Q: Which surface of VscH, a YopR-family type III secretion protein from *Vibrio*, does this 71-residue minibinder cover? The two chains are given here.
Target, VscH: TAEVSRSAPKDTLTKVEEKLNAIKDWYALIKEAETVSKQSVLSSLKEVFSDPQTQKEALWYAFHQAKSAKGTDDAVPELLSVLKQELLGDFAGQLMAEPPTDRAALKAMLAQSFPLGAQKEQALWHCWAELKSLPEMTSTVDLVREELSFVIQKNAMVKNIMTHSHKLDLS
Starting binder: DDDDEDRSYEERLDDAFEDYYNSGSPAALRRFIRVVLRIHRARVNAASRLSAEALERAFDYLQDIFLRALQ

A model of the two together, with the target as the first chain:
Amino acid sequence: TAEVSRSAPKDTLTKVEEKLNAIKDWYALIKEAETVSKQSVLSSLKEVFSDPQTQKEALWYAFHQAKSAKGTDDAVPELLSVLKQELLGDFAGQLMAEPPTDRAALKAMLAQSFPLGAQKEQALWHCWAELKSLPEMTSTVDLVREELSFVIQKNAMVKNIMTHSHKLDLS
Amino acid sequence: DDDDEDRSYEERLDDAFEDYYNSGSPAALRRFIRVVLRIHRARVNAASRLSAEALERAFDYLQDIFLRALQ
Repeated sequence: TAEVSRSAPKDTLTKVEEKLNAIKDWYALIKEAETVSKQSVLSSLKEVFSDPQTQKEALWYAFHQAKSAKGTDDAVPELLSVLKQELLGDFAGQLMAEPPTDRAALKAMLAQSFPLGAQKEQALWHCWAELKSLPEMTSTVDLVREELSFVIQKNAMVKNIMTHSHKLDLS
Repeated sequence: DDDDEDRSYEERLDDAFEDYYNSGSPAALRRFIRVVLRIHRARVNAASRLSAEALERAFDYLQDIFLRALQ
């Protein structure tokens, strides 16, 4: 008789694959829809996924997939609008309410909400856009700009290294 | 290097790049490259346990899922 605890790593990977497939299926439905709107994305997201963390993961997946597609993808503005409302606006509000004192504090705040470098980059661009015109936020904007430069360069180098590694490893 | 396995992949990338970003030294750059390649190798190994379909669609997304699954 097989025991669940002894197969925990296998069960975890199976759950990850099932979640990814469910997210993929949801994205395919969004892409097949006659119209893609902020409201339709939100309502279908909440209908399909009951878990808020999975909703976040699905939204990021769809946004990055749509941005990475060759050619035109008219879903990108609508997905970005949902991201701004549901995730990015809350973070910008957090920076306004509790401004970080230095880059390390900003990094820690980012890591709490955005575990991936591409997510951090998008969040920082949003924060810069929202805060740059507020004179009382000048020091926070400087920190956002400094961390954005760091994250952009880090993300670009990671991609470059993996791209070169992929070329070499294809053989 | 094995002592770093308790930190997430993103934490390791961030720390290693910070060292290079601040110093510009070739040694710091080599350490960063090693971290990136170690993560790439780990992603490839973990992805072999998933369907080829999942691998094709979401390599960066799979990193997030695997980080959560391995915690």

A: It covers a mostly helical surface built from two parts of the target chain. One part holds the target's L13, E17, L20, K24 and Y61; the other runs from F150 through K154, M157, V158 and I161 to M162. Oily side chains are mixed with charged ones, both basic (K107, K120, K154) and acidic (E17, E57, E147). The binder's helix 1 lies along F150 to V158, helix 2 reaches I161, M162 and S165, and helix 4 comes near L13, L20 and Y61. Structures and verdicts alike are computed, not measured, so whether any of these designs really binds is unknown.

Q: The first round is Y21M, in the binder's helix 1. How does it fare?

A: Y21M is predicted to be damaging, by a wide margin, so the parent sequence stays as it was. Y21 rests against the target's F150, and M21 still does. What goes missing is the salt bridge from the binder's E10 to the target's K120, as the whole pose shifts. Losing an aromatic ring beside F150 may be part of the reason.

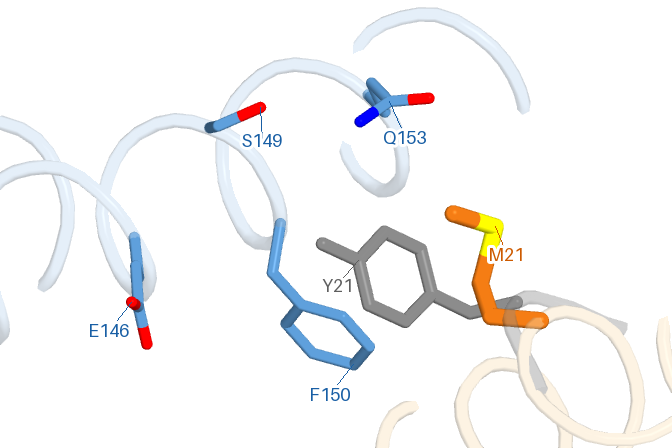
Y21M in close-up, old side chain gray and new one orange, with the target's E146, S149, F150 and Q153 in blue. Each close-up shows one of several predicted models, with close polar atoms joined by dashes; some don't hold up in repeat predictions, and the text doesn't count them.

Q: And Y20L, one position earlier?

A: This substitution is predicted to be harmful, again by a wide margin, and it is not carried forward. Both Y20 and L20 of the binder touch the target's M157, but the pose shifts and E10 again loses K120. Leucine is smaller and has no ring, which may leave M157 less well covered.

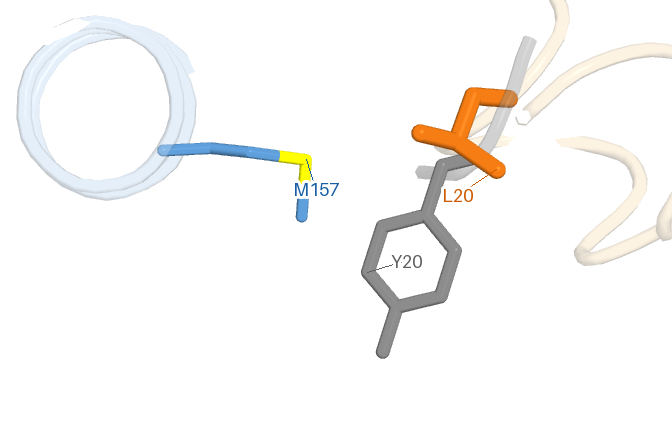
Y20L in close-up, with the target's M157.

Q: The next round joins three: R43E/R49E/Y61F, the first two in helix 2 and the last in helix 4.

A: Together they are predicted to be damaging, and the parent sequence is kept. In the parent, the binder's R49 lies against the target's L13, its Y61 meets the target's L20 and Y61, and R43 has a slight contact with M162. All three new side chains lack a steady contact, and the pose shifts. Two reversals of charge and a lost hydroxyl arrive at once, so no single one can be blamed.

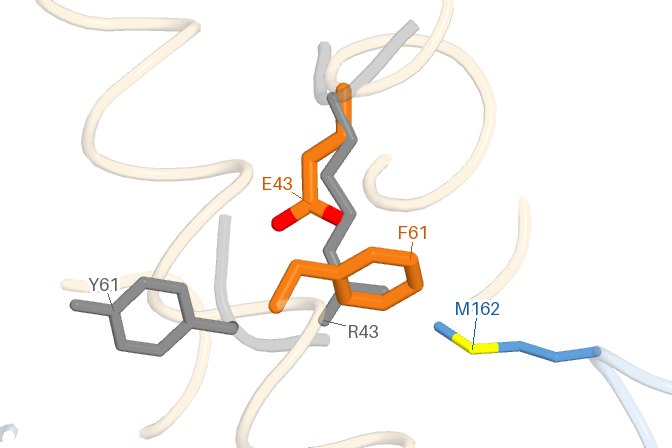
Y61F and R43E in close-up, the old binder laid onto the new pose, with the target's M162.

Q: What about F17Y/E18V/Q63M, two changes in helix 1 and one in helix 4?

A: The trio is predicted to be harmful, and severely so; the parent sequence stands. F17 sits among the target's F150, Q153, K154 and M157, while E18 forms salt bridges with R103 and K107 and also touches F150. The new complex is not modelled reliably enough to read its contacts. E18V does remove a negative charge that faced two positive ones, a plausible cost, though the round can't isolate it.

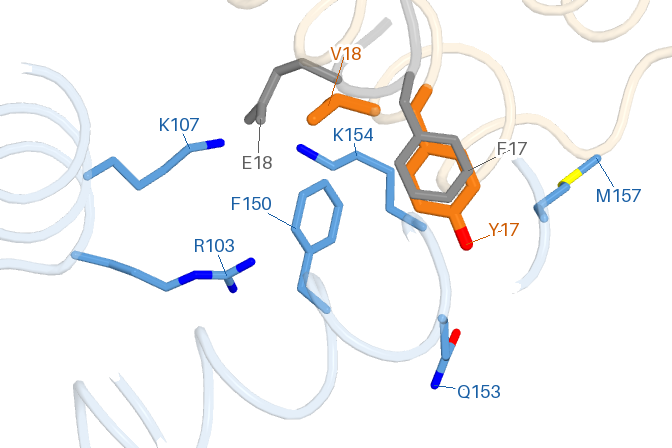
F17Y and E18V in close-up, with the target's R103, K107, F150, Q153, K154 and M157.

Q: Then I65Y, alone in helix 4?

A: It is predicted to be damaging, to a plain rather than drastic degree, and is dropped. I65 has no steady contact in the parent, and Y65 gains only faint ones with the target's L20 and E57. The pose shifts too. Tyrosine's extra bulk may be hard to place here, but the contacts alone don't explain the result.

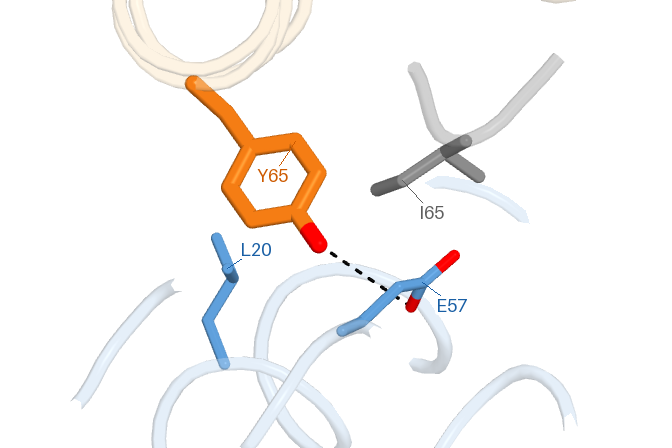
I65Y in close-up, the old binder laid onto the new pose, with the target's L20 and E57.

Q: H40Y/A46L/R57M comes next: two in helix 2, one in a loop.

A: The set is predicted to be tolerated, with no real change either way, so the parent sequence is not replaced. Y40 keeps the contact H40 had with the target's M162. L46 newly reaches L13, and M57 settles against L20, K24 and Y61, where R57 had only light contacts with Y61 and Q65. The pose shifts, and the added contacts bring no predicted gain overall.

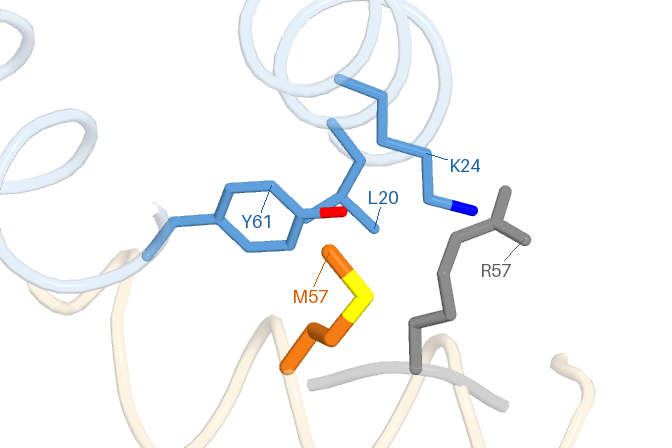
R57M in close-up, the old binder laid onto the new pose, with the target's L20, K24 and Y61.

Q: How about A58P, in the loop before helix 4?

A: A58P is predicted to be advantageous, and it becomes part of the parent sequence. Position 58 itself has only light contacts, moving from the target's L20 to H64 and Q65. Nearby, the binder's L62 now meets the target's Y61, and I65 meets E57. Proline stiffens a backbone, which may help hold this loop, though the contacts can't prove it.

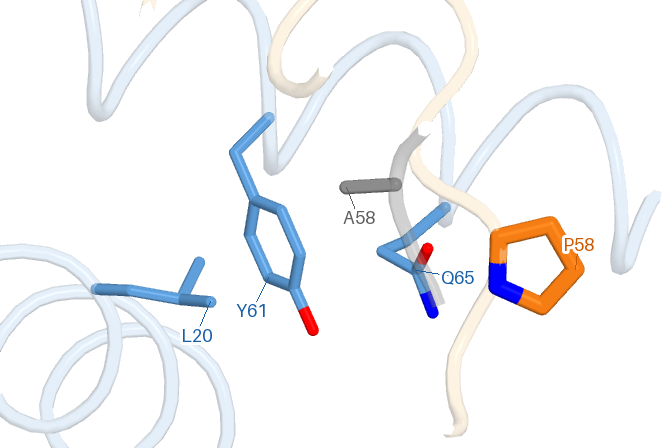
A58P in close-up, with the target's L20, Y61 and Q65.

Q: On that parent, what does Y21M/L37R/A54V do, in helices 1, 2 and 3?

A: The combination is predicted to be damaging, by a large margin, and the parent sequence is unchanged. L37 had rested on the target's I161 and S165; R37 only grazes I161 and L168, perhaps because a charge suits that oily spot poorly. M21 still touches F150, while E10 loses both P115 and K120. V54 trades E17 for L20. Y21M did badly alone on the earlier parent, so L37R can't take all the blame.

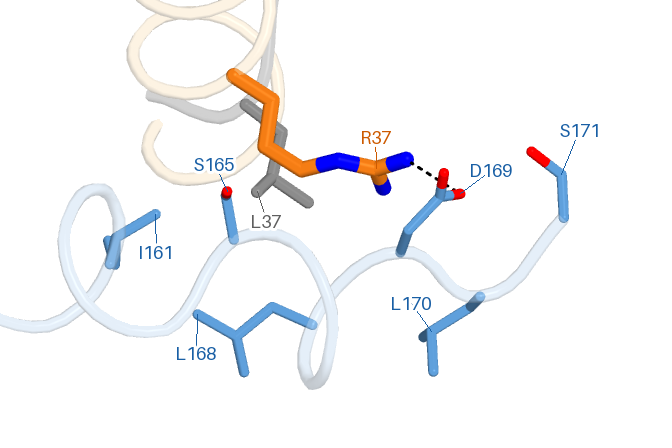
L37R in close-up, with the target's I161, S165, L168, D169, L170 and S171.

Q: A46I/A54V/R57M changes helix 2, helix 3 and the loop. What is its verdict?

A: These three are predicted to be helpful together, and all are carried forward. V54 touches both E17 and L20 of the target, where A54 had only E17. M57 covers L20, K24 and Y61, and I46 lightly meets L13. The binder's Y61 also gains a hydrogen bond to the backbone of the target's E57. More oily surface around L20 is a likely reason, but the credit is shared.

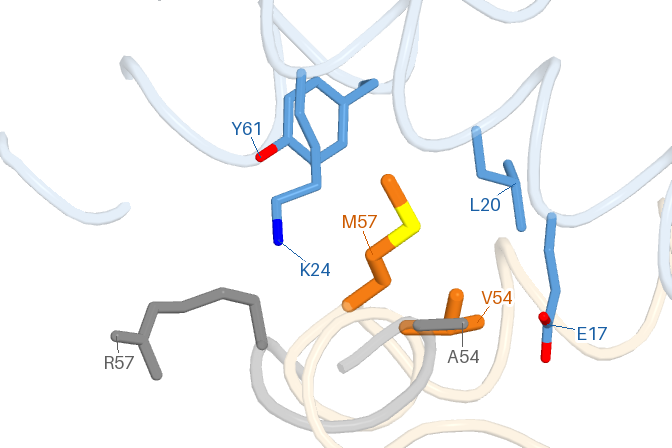
A54V and R57M in close-up, with the target's E17, L20, K24 and Y61.

Q: Now Q63R, alone in helix 4?

A: Q63R is predicted to be harmful, and the parent sequence remains. Q63's light contact with the target's M162 disappears, as does a hydrogen bond from the backbone of the binder's E53 to K24. Against that, the binder's R41 gains a salt bridge with D169, and L37 regains S165. A positive charge may sit badly beside M162, but the mixed contacts leave this uncertain.

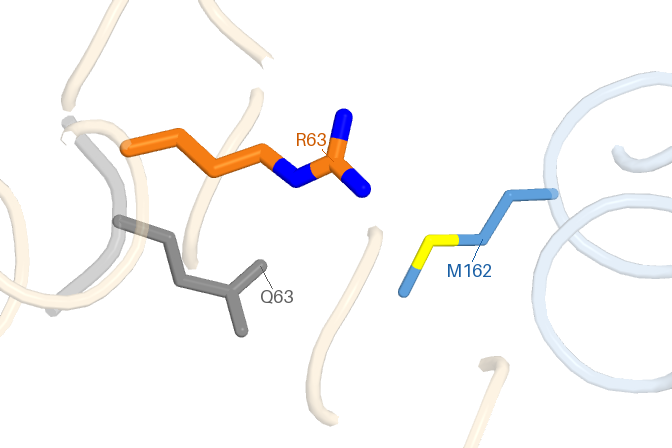
Q63R in close-up, with the target's M162.

Q: And E18D/Y21Q/L50H, two in helix 1 and one in a loop?

A: Predicted to be damaging, this trio is set aside. D18, with its shorter side chain, keeps the salt bridge with the target's K107 but loses R103 and F150. Q21 still touches F150 without offering a ring, and H50 has a weaker hold on E17 than L50 did. E10 and D14 also lose salt bridges, to K120 and K107. Which change matters most can't be separated.

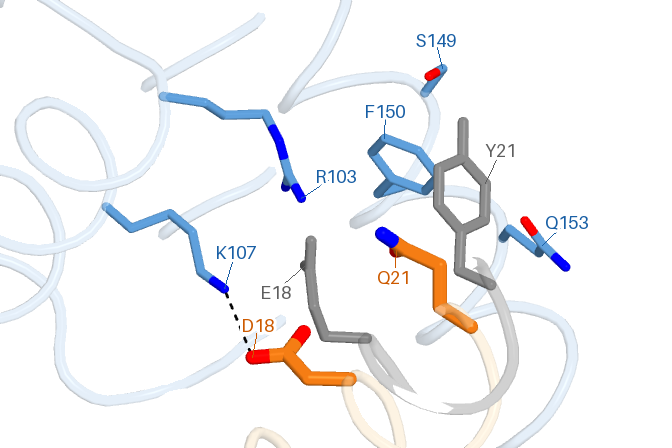
E18D and Y21Q in close-up, with the target's R103, K107, S149, F150 and Q153.

Q: What of F17D/I46F/L50R, in helix 1, helix 2 and the loop after it?

A: It is predicted to be harmful on a large scale, and the parent sequence stays. D17 forms a salt bridge with the target's K154 but gives up F150, Q153 and M157. R50 gains a salt bridge with E17, and F46 reaches L13 and V16, yet E10 loses its salt bridges with K120 and K154. Swapping a large aromatic for a small charged group at an oily site is a probable cause, though not an isolated one.

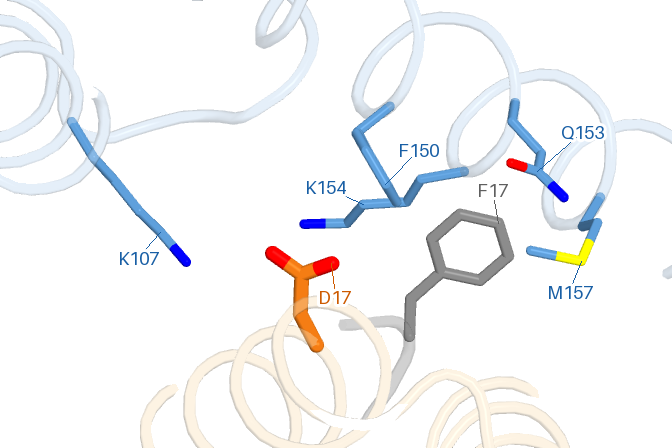
F17D in close-up, with the target's K107, F150, Q153, K154 and M157.

Q: Does E53S, at the start of helix 3, do anything?

A: E53S is predicted to be advantageous and joins the parent sequence. The backbone hydrogen bond from position 53 to the target's K24 is kept, and the serine side chain adds another to K24. E53's side chain made no steady contact there despite its opposite charge, so a small polar group may simply fit better.

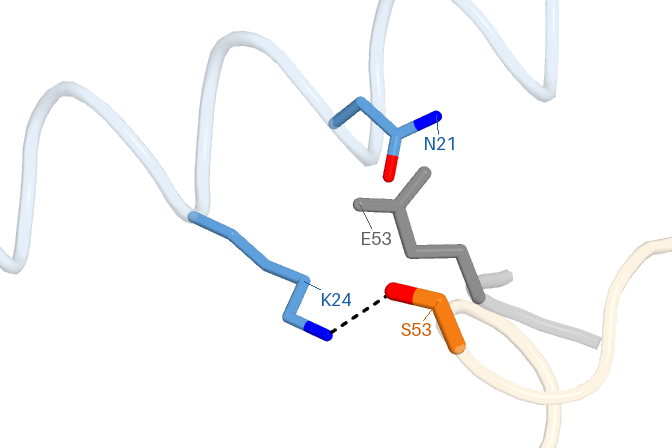
E53S in close-up, with the target's N21 and K24.

Q: Next, D14Y/R49H/A69L, in helices 1, 2 and 4?

A: Together they are predicted to be helpful, and all three are carried forward. D14 had salt bridges with the target's K107 and K154 but lay near the like-charged E147. Y14 gives up those bridges, covers K107, F150 and K154, and forms a hydrogen bond with E147. H49 keeps L13 but loses a bond to the backbone of A8, while L69 newly meets V16. Relief from the clash of charge at E147 may contribute; the round doesn't say how much.

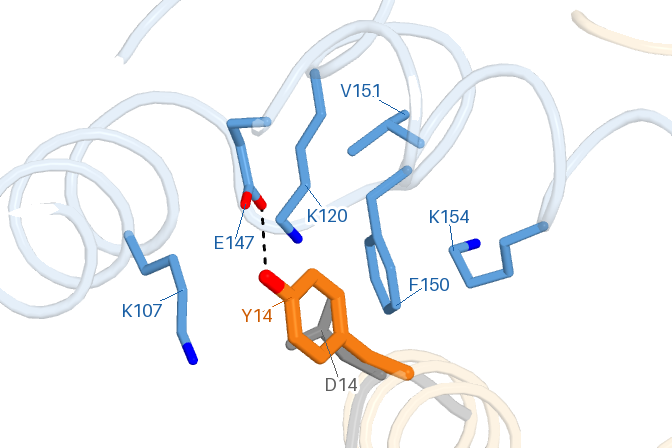
D14Y in close-up, with the target's K107, K120, E147, F150, V151 and K154.

Q: Y14T/Y61T/L69R revisits two of those positions and adds one in helix 4. What happens?

A: The outcome is predicted to be damaging, heavily so, and the parent sequence holds. T14 keeps only F150. T61 retains a faint contact with the target's L20, losing E57, W60, Y61 and H64, and R69 leaves V16 for the neighborhood of the like-charged K19. Two small side chains replacing large aromatics probably cost much of the contact, but the shares are unknown.

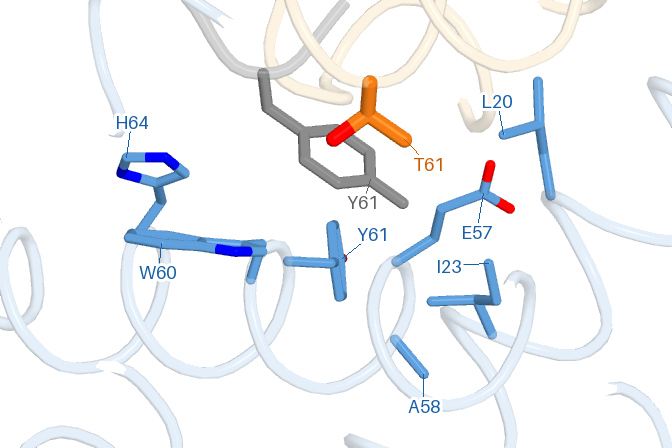
Y61T in close-up, with the target's L20, I23, E57, A58, W60, Y61 and H64.

Q: And R30Y, at the start of helix 2?

A: R30Y is predicted to be harmless, about level with the parent sequence, which is therefore kept. R30 lightly touches the target's S171; Y30 rests on L170 instead. This edge of the interface appears to accept either side chain.

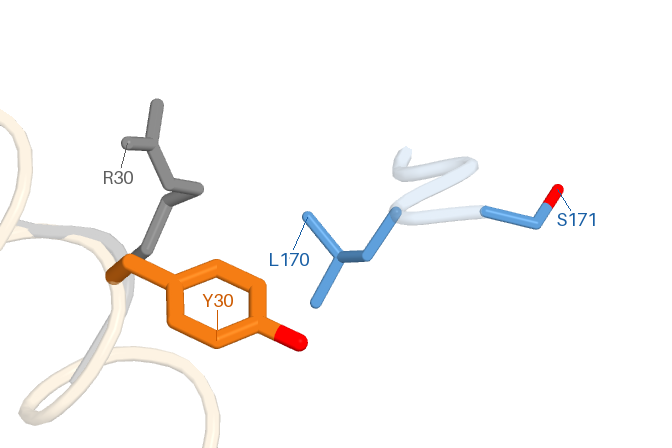
R30Y in close-up, with the target's L170 and S171.

Q: Which sequence is the overall best, then?

A: The parent left by D14Y/R49H/A69L, which also carries A58P, A46I, A54V, R57M and E53S. It is predicted to be far better than the starting binder.
Final binder: DDDDEDRSYEERLYDAFEDYYNSGSPAALRRFIRVVLRIHRARVNIASHLSASVLEMPFDYLQDIFLRLLQ

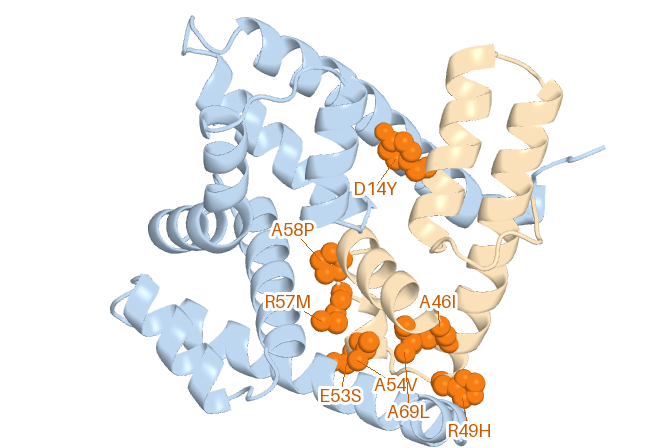
The whole final complex, target pale blue and binder pale orange, with side chains that differ from the start as orange spheres.

Q: What does this target want from a binder?

A: The predictions favor aromatic side chains in helix 1: Y20 and Y21, each costly to replace alone, and probably F17, whose changes always came in losing groups. They face the target's F150 to M157. E18 likely matters as a negative charge near K107, and Y14 suits the mixed patch of K107, E147 and K154. In helix 2, oily residues such as L37 fit I161, and the one charge tried there came in a losing group.

Around the target's L20 and K24, the predictions favor V54 and M57, small polar S53, and P58 in the loop. Y61 looks valuable, since both phenylalanine and threonine there appeared only in losing groups. I65 is better left alone than enlarged to tyrosine, and Q63 better left uncharged than made arginine. The main things to avoid are shrinking the helix 1 aromatics and putting charge into oily contacts, even when a new salt bridge comes with it.